The starting design is an antibody Fv that sits against a largely helical surface of an archaeal ArsR family transcriptional regulator, using all three heavy-chain CDRs and CDR-L1. Nothing here rests on measurement: every structure and outcome is computed.

Target sequence: MQRKKYHPDAYLERKRNVIRGLKARTKILEVMGRANALTIKEVSGLAVLSYSTSRHHLRLLEDEQIVKRKGKRPYKWKITGKGQKRLNQLS

Starting design: VH: QVQLVQSGAEVKKPGSSVKVSCKASGYTFGDYFLHWVRQAPGQGLEWMGEIIALDDITDYNQRFKGRVTITADESTSTAYMELSSLRSEDTAVYYCARTNSTHNQVIAIWGQGTLVTVSS VL: DIVMTQTPLSLSVTPGQPASISCRSSQSLVNSFGITYLHWYLQKPGQSPQLLIYEVSNRASGVPDRFSGSGSGTDFTLKISRVEAEDVGVYYCMQALGNTYTFGQGTKLEIK

Modelled complex:
């Protein structure tokens, strides 16, 4: 079996998971896993995604409590423990 | 096609302000960073700052010590750069420019430039 | 600010001959993810700048393959394998790693 292509938290529970969205959210989560907290600009530059694509998927991940924003504008975004807890509960 | 069309040339007195406009077309205006870069006559390029209109977030080159203000109006797809307390060394061509579609640190599409002349 | 230093500042080239432009940064342009934020622009006479090369070696859309970029860390090179008359203008390197983007001083390329 080949290694897993997509980050487990890139799969949204309440959204259709198409390949383009899975790829984008996987890139975002991999970048954020290597950093403490990042702005949308930082995420988009590191994940090689447009600002609007990064913003869109961060907000989708936020709606499912996988990430959260902190501080004042420009907000810093970070991975939450709730995303991992929800994955563990489903398995 | 993506276009950035800037306002016309201006002649200003020292101590005054100038506001240059940049009208965007051919893409969703608020989705991409838009930058301002200037070029004094016979000189190189100097980055002034950026805006992302979707979230109304700006960042500035500190060399301008708060003299520059960048704004955007999504309803007209127009960005503005205002430079205050003008000096003769602010005489330059001012460019607006948009990032690449997937690389937000890569400036890719440029306006035609606006000559601002500051003289007494 | 990250200082970008270009050499030479002026270059006269016989048509069909190669050209090489050096750019050095005052600090590494590589981020913690291995991405190098170094780009090249051409400003033809009377025109706005145009993107040539992004992230060291990637040609922008429509840029002929006689243009190539290389380098790492702090030292970068733009090469033109066979200079043509349309290549006349001022070449700038730019860094986008820092909080303030900065350009090199420019290299003026002329046909001799």
């Amino acid at each position: 079996m080949q290694r897993k292509k997509y980050h487990p938290d890139a799969y949204l529970e309440r959204k259709r998971n198409v390949i383009r969205g899975l790829k984008a959210r996987t890139k975002i989560l991999e970048v954020m896993g290597r950093a403490n907290a990042l702005t949308i600009k930082e995420v988009s530059g590191l994940a090689v995604l447009s600002y609007s694509t990064s913003r869109h998927h961060l907000r989708l991940l936020e709606d499912e409590q996988i990430v959260k924003r902190k501080g004042k504008r420009p907000y810093k975004w970070k991975i939450t423990g709730k995303g991992q807890k929800r994955l563990n509960q489903l398995s | 096609q993506v276009q950035l069309v800037q306002s016309g040339a201006e002649v200003k007195k020292p101590g005054s302000s100038v506001k240059v406009s940049c009208k965007a077309s051919g893409y969703t205006f608020g989705d991409y960073f838009l930058h301002w870069v200037r070029q004094a006559p016979g000189q190189g390029l100097e980055w002034m700052g950026e805006i992302i209109a979707l979230d109304d977030i700006t960042d500035y080159n500190q060399r301008f010590k708060g003299r520059v203000t960048i704004t955007a109006d999504e309803s007209t797809s127009t960005a503005y750069m205002e430079l205050s307390s003008l000096r003769s060394e602010d005489t330059a061509v001012y460019y607006c420019a948009r990032t690449n579609s997937t690389h937000n640190q890569v400036i890719a599409i440029w306006g035609q430039g606006t000559l601002v002349t500051v003289s007494s | 600010d990250i200082v970008m230093t270009q050499t030479p500042l002026s270059l006269s080239v016989t048509p069909g001959q190669p050209a090489s432009i050096s750019c050095r940064s005052s600090q590494s342009l590589v981020n913690s993810f291995g991405i190098t934020y170094l780009h090249w622009y051409l400003q033809k006479p009377g025109q706005s700048p145009q993107l040539l090369i992004y992230e060291v070696s990637n040609r922008a859309s429509g840029v002929p393959d006689r243009f190539s970029g290389s380098g790492s860390g702090t030292d970068f090179t733009l090469k033109i394998s066979r200079v043509e008359a349309e290549d006349v203008g001022v070449y700038y390197c730019m860094q986008a790693l820092g909080n303030t983007y900065t350009f090199g001083q420019g290299t003026k390329l002329e046909i001799k």

Numbering is sequential along each chain; antibody residues are labelled heavy or light, and unlabelled residues belong to the target. Heavy Phe33 lies against Lys41 and Tyr51, heavy Glu50 forms a salt bridge with Lys41, and heavy Asp31 meets Ser52. In CDR-H2, heavy Ile52, heavy Leu54 and heavy Ile57 touch Tyr51, Arg55 and Pro74 respectively, while heavy Asp55 pairs with Arg55 and hydrogen-bonds to Tyr51 and Arg73. CDR-H3 reaches Lys41, Ser44 and Val48, and light Phe33 covers Val31, Arg34 and Leu46.

Grafting light F33H onto the starting design is predicted to loosen its grip on the target. The phenyl ring in CDR-L1 rests on Val31, Leu46 and Arg34, whereas the histidine variant cannot be placed reliably. A more polar ring probably suits this largely aliphatic patch less well. The starting design remains the incumbent, the best so far and the parent of the next variant.

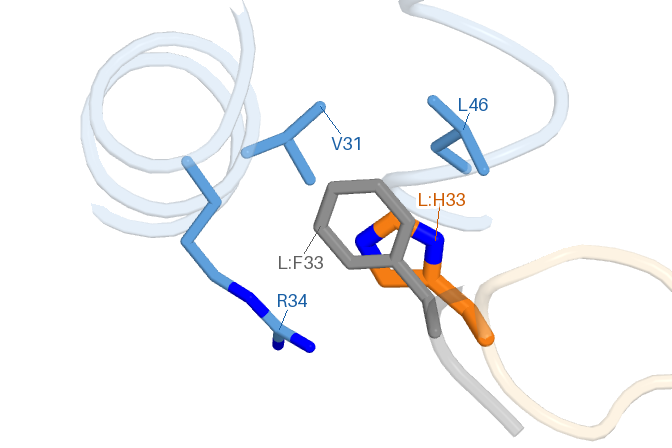
Light F33H beside Val31, Arg34 and Leu46, with the old side chain in gray, the new one in orange and target residues in blue. Here and below, any dashes link polar atoms that lie close in one sampled model; the text counts only contacts that most of the models share.

The model says heavy I52V+I57L greatly weakens the interface. The two isoleucines lie against Tyr51 and Pro74, and without them no dependable pose emerges. Both replacements stay hydrophobic, so length or branching may matter, though neither can be blamed individually.

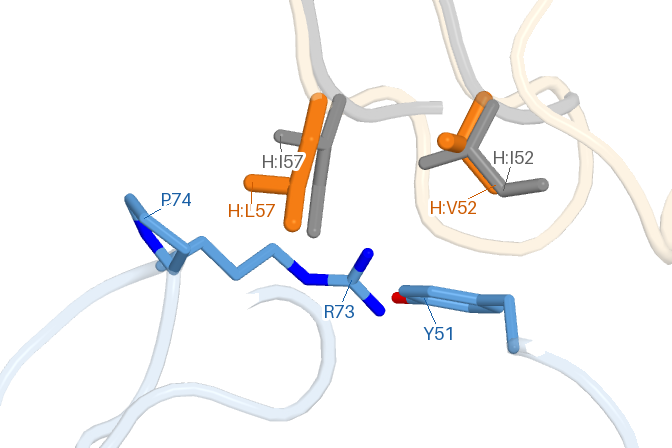
Heavy I52V+I57L, overlaid on the earlier pose, near Tyr51, Arg73 and Pro74.

For heavy F33L, the predicted outcome is a loss of affinity. The CDR-H1 ring contacts both Lys41 and Tyr51, while the position of the leucine is uncertain. Hydrophobicity alone seems insufficient where a flat aromatic face can serve both a lysine and a tyrosine.

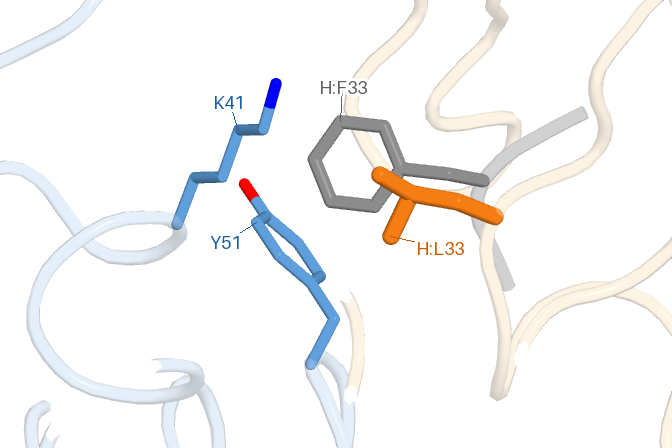
Heavy F33L with Lys41 and Tyr51.

Introducing heavy T102Y loosens the incumbent's modelled hold. The CDR-H3 threonine only grazes Val48 and Leu49, and the tyrosine variant has no well-defined placement. There may be too little room for a large ring.

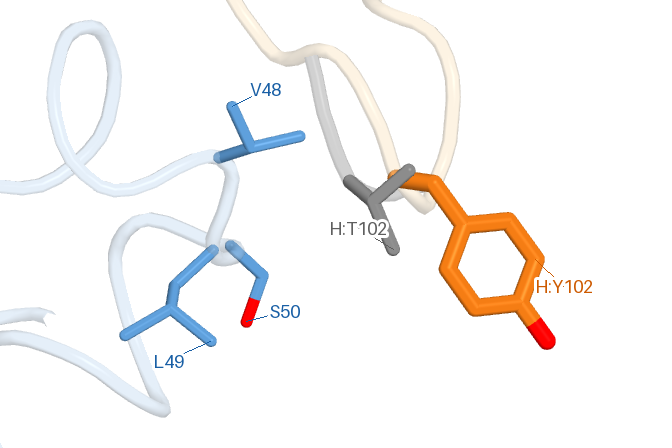
Heavy T102Y, overlaid on the earlier pose, near Val48, Leu49 and Ser50.

According to the model, heavy S101E leaves the interface about as strong as before. Serine and glutamate alike merely brush Ser50, so the added charge apparently finds no partner. The serine is kept.

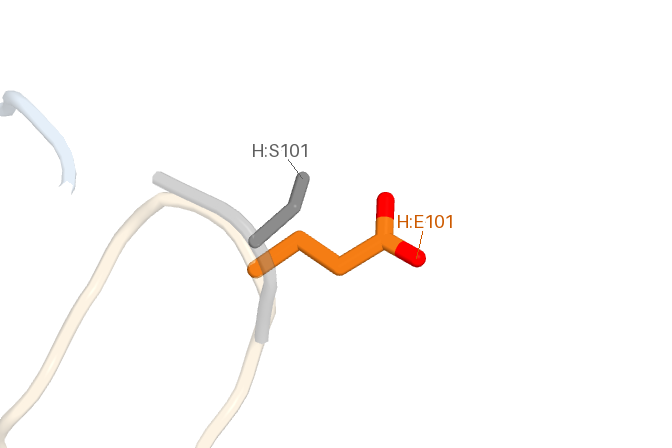
Heavy S101E, with no target residue close enough to be drawn.

For heavy H103R+N104P, the prediction is a gain of affinity. Heavy Arg103 gives up the histidine's contact with Val48 and finds no stable substitute. Heavy Pro104 trades the asparagine's hydrogen bonds to Ser44 and the Lys41 backbone for packing against Lys41, Ser44 and Gly45, and heavy Thr102 now settles on Leu49. Proline may stiffen CDR-H3 and fit closely where glycine leaves the helix surface open, but the gain belongs to the pair. This variant becomes the incumbent.

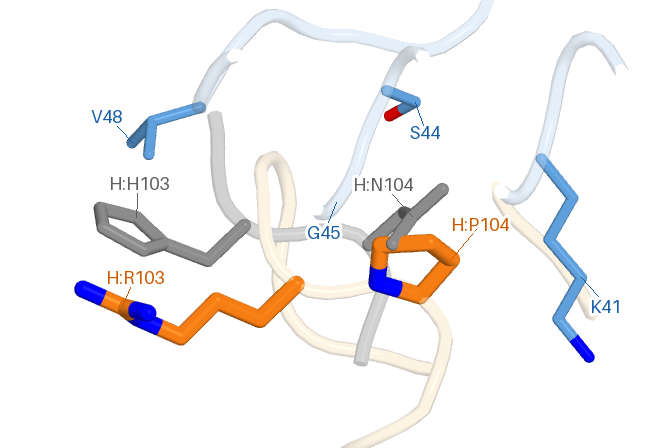
Heavy H103R+N104P with Lys41, Ser44, Gly45 and Val48.

Placing heavy F33S on the new incumbent is expected to loosen its grip severely. Serine removes the ring that lies against Lys41 and Tyr51, and the variant cannot be positioned with confidence. Together with the leucine result, this suggests that both bulk and aromatic shape count.

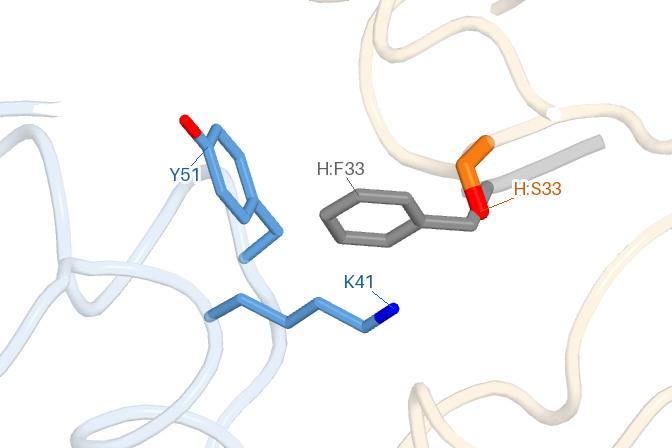
Heavy F33S with Lys41 and Tyr51.

The model finds that heavy P104K+Q105D weakens the interface sharply. The proline's fit against Lys41, Ser44 and Gly45, and the glutamine's against Lys41, give way to an unresolved pose. Two new charges may be costly to bury, or the loop may need its proline; the pair does not distinguish these readings.

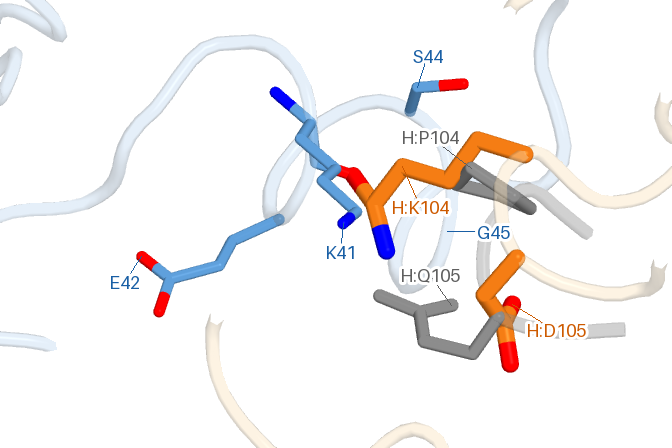
Heavy P104K+Q105D with Lys41, Glu42, Ser44 and Gly45.

Heavy E50R brings a large predicted loss of affinity. It turns the salt-bridge partner of Lys41 into a longer, positive residue, and no trustworthy arrangement results. Loss of the ion pair is the likely cause, perhaps compounded by repulsion.

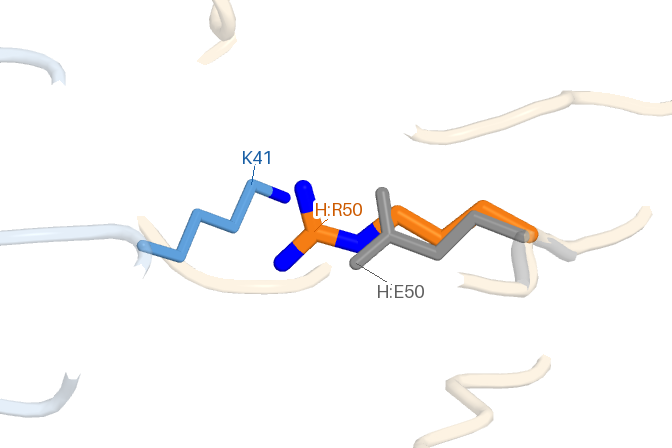
Heavy E50R, overlaid on the earlier pose, beside Lys41.

Grafting heavy T102S onto the incumbent leaves its computed grip essentially unchanged. Serine keeps the threonine's contacts with Val48 and Leu49, and light Ile35 gains one with Leu46. The methyl group appears dispensable, consistent with a site suited to small residues, but the replacement is not carried forward.

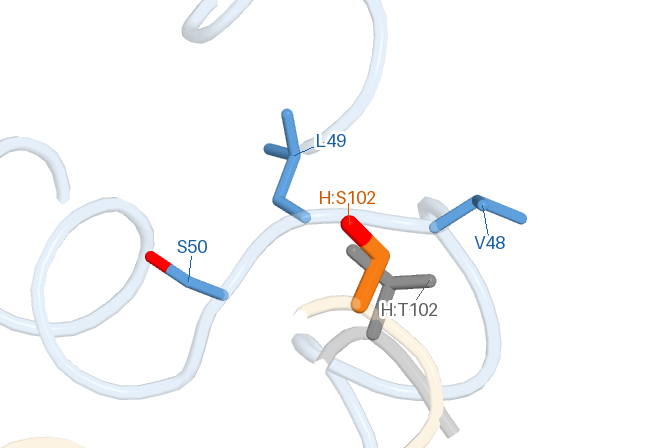
Heavy T102S with Val48, Leu49 and Ser50.

In the model, heavy P104E + light F33N makes the interface much weaker. The incumbent holds the proline against Lys41, Ser44 and Gly45 and the phenylalanine against Val31, Arg34, Ala35 and Leu46; the variant has no reliable pose. Making two packing residues polar plausibly explains this, although their shares are unknown.

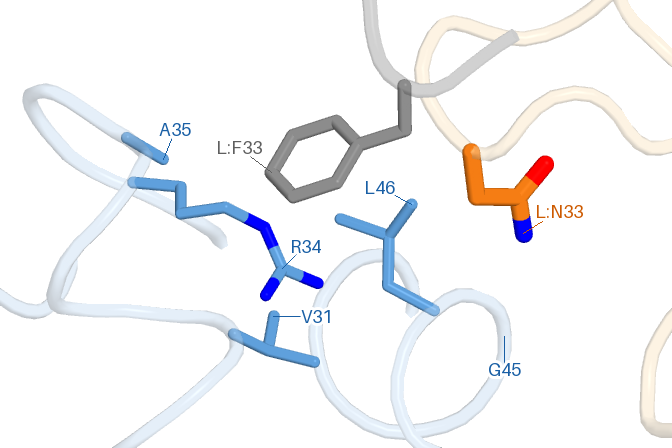
Light F33N with Val31, Arg34, Ala35, Gly45 and Leu46.

For heavy Q105W, the predicted outcome is a gain of affinity. Glutamine touches only Lys41, whereas tryptophan spreads across Lys41, Glu42 and Gly45. Light Asn99 in CDR-L3 also gains packing and a hydrogen bond with Lys41, while heavy Pro104 loses contact with Ser44. The broad indole probably covers the aliphatic stems of the charged side chains and helps enclose the lysine. This variant becomes the incumbent.

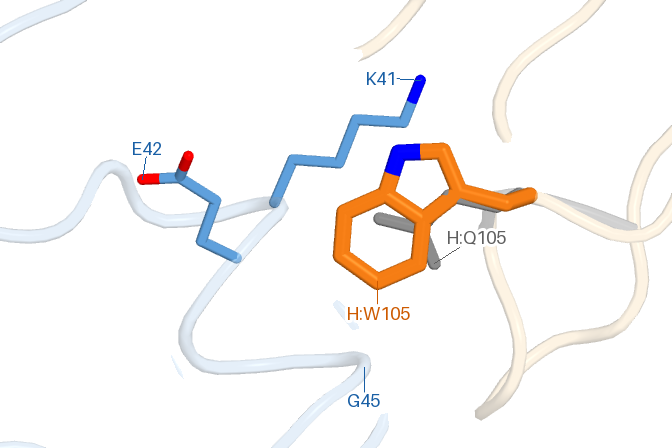
Heavy Q105W with Lys41, Glu42 and Gly45.

Adding heavy I52F + light F33L is predicted to loosen the incumbent's grip greatly. The isoleucine adjoins Tyr51 and the light-chain ring covers the patch around Leu46, but neither successor can be located with confidence. A phenyl ring might crowd Tyr51, though this variant alone cannot separate the two replacements.

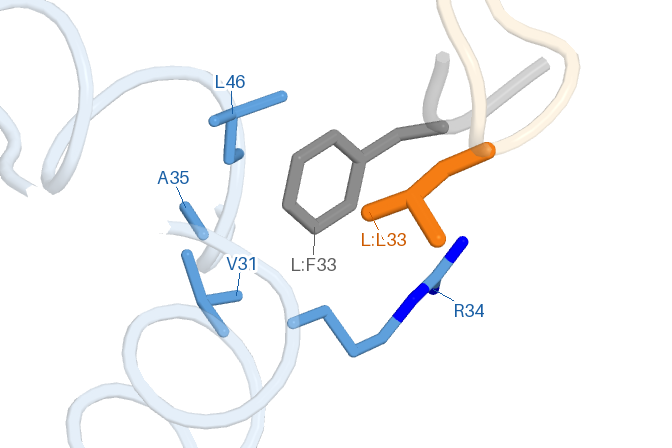
Light F33L, overlaid on the earlier pose, near Val31, Arg34, Ala35 and Leu46.

The model says heavy S101V leaves the strength of the interface much as it is. Serine skims Ser44, Leu49, Ser50 and Tyr51, and valine makes firmer contact with Ser50 to no evident benefit. As with glutamate, the position seems permissive, and the incumbent stands.

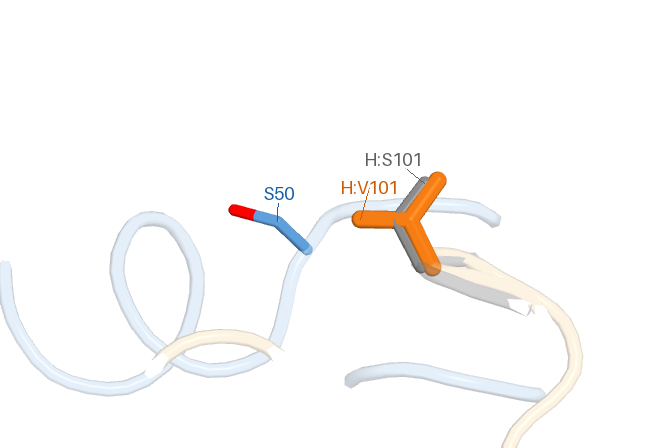
Heavy S101V beside Ser50.

For heavy E50A, the computed result is a large loss of affinity. Alanine forfeits the salt bridge and makes no lasting contact. Heavy Trp105 also loses its packing against Lys41 and Glu42, and light Asn99 its hydrogen bond to Lys41. Removing the carboxylate is thus damaging even without adding a positive charge, which suggests that it holds the lysine in place for its other partners.

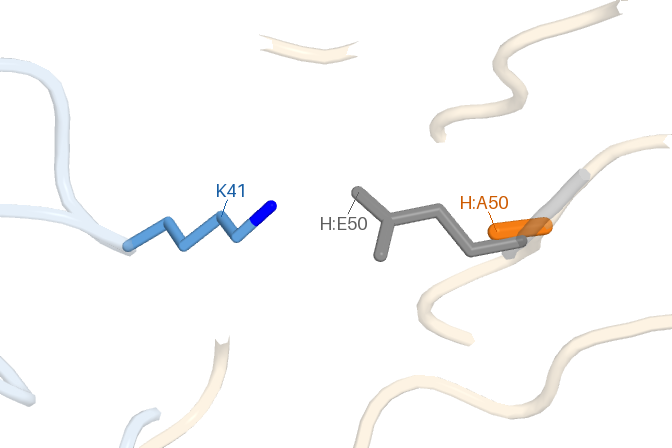
Heavy E50A beside Lys41.

Grafting heavy W105F + light F33L onto the incumbent leaves its predicted grip about the same. Heavy Phe105 retains Lys41 and Glu42 but not Gly45, and light Leu33 retains Arg34 and Leu46 but not Val31 or Ala35. Heavy Pro104 regains Ser44, while heavy Asp31 loses a hydrogen bond to Ser52. Smaller hydrophobic residues seem adequate in this combination, which points to heavy I52F as the likelier liability in the earlier pairing with light F33L. The incumbent is retained.

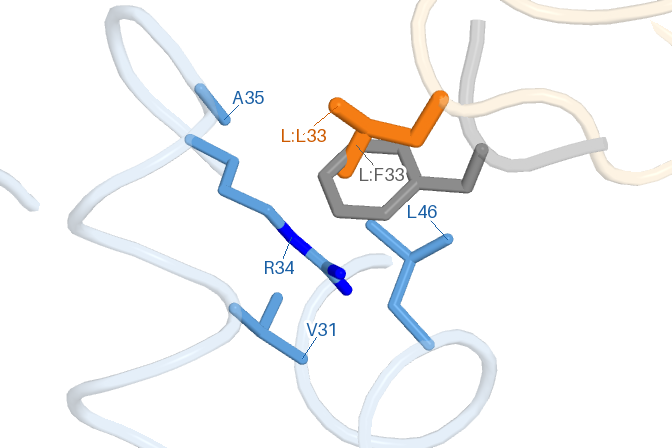
Light F33L with Val31, Arg34, Ala35 and Leu46.

The model indicates that heavy L54T + light N99W weakens the interface severely. The leucine spans Tyr51, Ser52 and Arg55, and the asparagine hydrogen-bonds to Lys41; with both replaced, the pose is uncertain. Threonine may cover too little, tryptophan may crowd the lysine, or both.

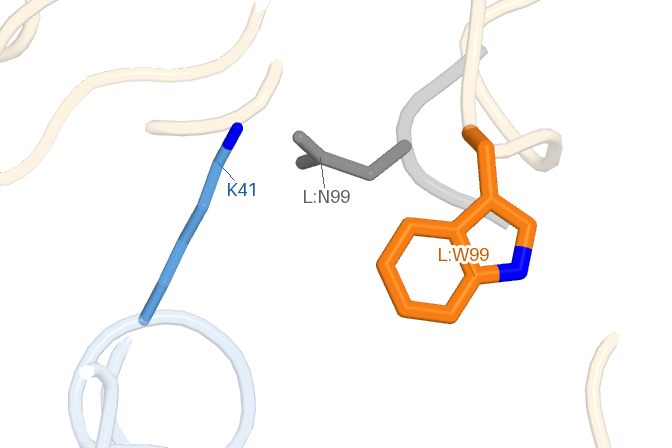
Light N99W, overlaid on the earlier pose, beside Lys41.

For heavy L54E, the prediction is a loss of affinity. Glutamate stays against Arg55 and forms a salt bridge with it, but abandons Tyr51 and Ser52. The new ion pair apparently fails to repay the lost packing, perhaps because heavy Asp55 already pairs with that arginine. The leucine stays.

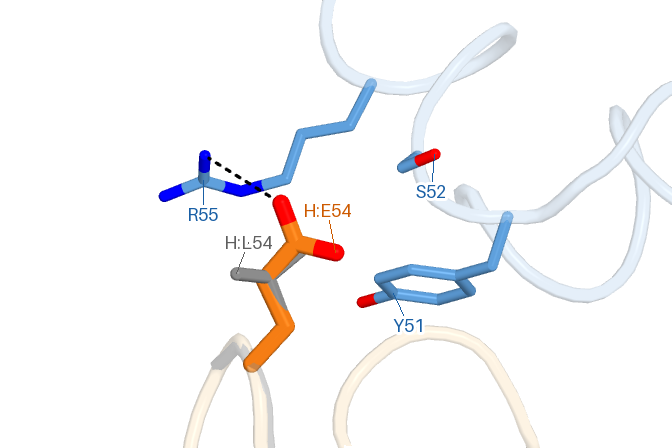
Heavy L54E with Tyr51, Ser52 and Arg55.

The best design overall carries heavy H103R+N104P+Q105W with an unchanged light chain. It is predicted to bind far better than the starting design, with moderate confidence in the modelled interface.

Final design: VH: QVQLVQSGAEVKKPGSSVKVSCKASGYTFGDYFLHWVRQAPGQGLEWMGEIIALDDITDYNQRFKGRVTITADESTSTAYMELSSLRSEDTAVYYCARTNSTRPWVIAIWGQGTLVTVSS VL: DIVMTQTPLSLSVTPGQPASISCRSSQSLVNSFGITYLHWYLQKPGQSPQLLIYEVSNRASGVPDRFSGSGSGTDFTLKISRVEAEDVGVYYCMQALGNTYTFGQGTKLEIK

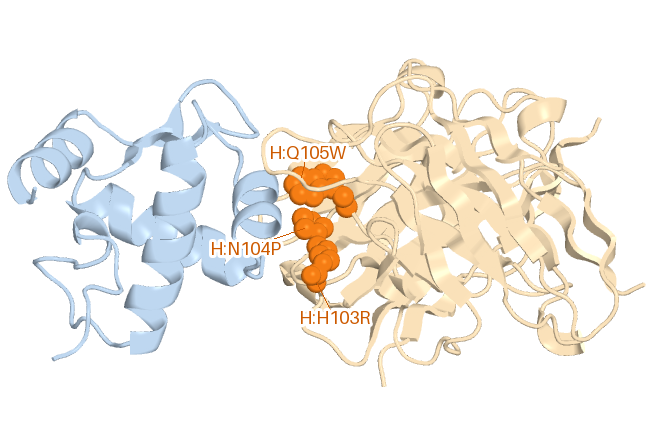
The final complex, with the target in pale blue, the antibody in pale orange and side chains that differ from the start as orange spheres.

The predictions favor a binder that surrounds Lys41 and Tyr51. Around Lys41, they call for a carboxylate at heavy 50 and aromatic rings at heavy 33 and heavy 105, with light Asn99 and light Tyr101 supplying hydrogen bonds. Proline at heavy 104 fits beside Gly45, although its benefit is seen only together with heavy Arg103. Around Tyr51, Arg55 and Pro74, the preferred arrangement keeps isoleucines at heavy 52 and heavy 57, leucine at heavy 54 and the unvaried heavy Asp55. The patch around Leu46 appears to want a hydrophobic residue at light 33. Heavy 101 tolerates different chemistries, and heavy 102 is best kept small. The predictions disfavor removing or reversing the charge facing Lys41, shrinking heavy Phe33, and exchanging hydrophobic packing for polar groups, even when a new salt bridge results.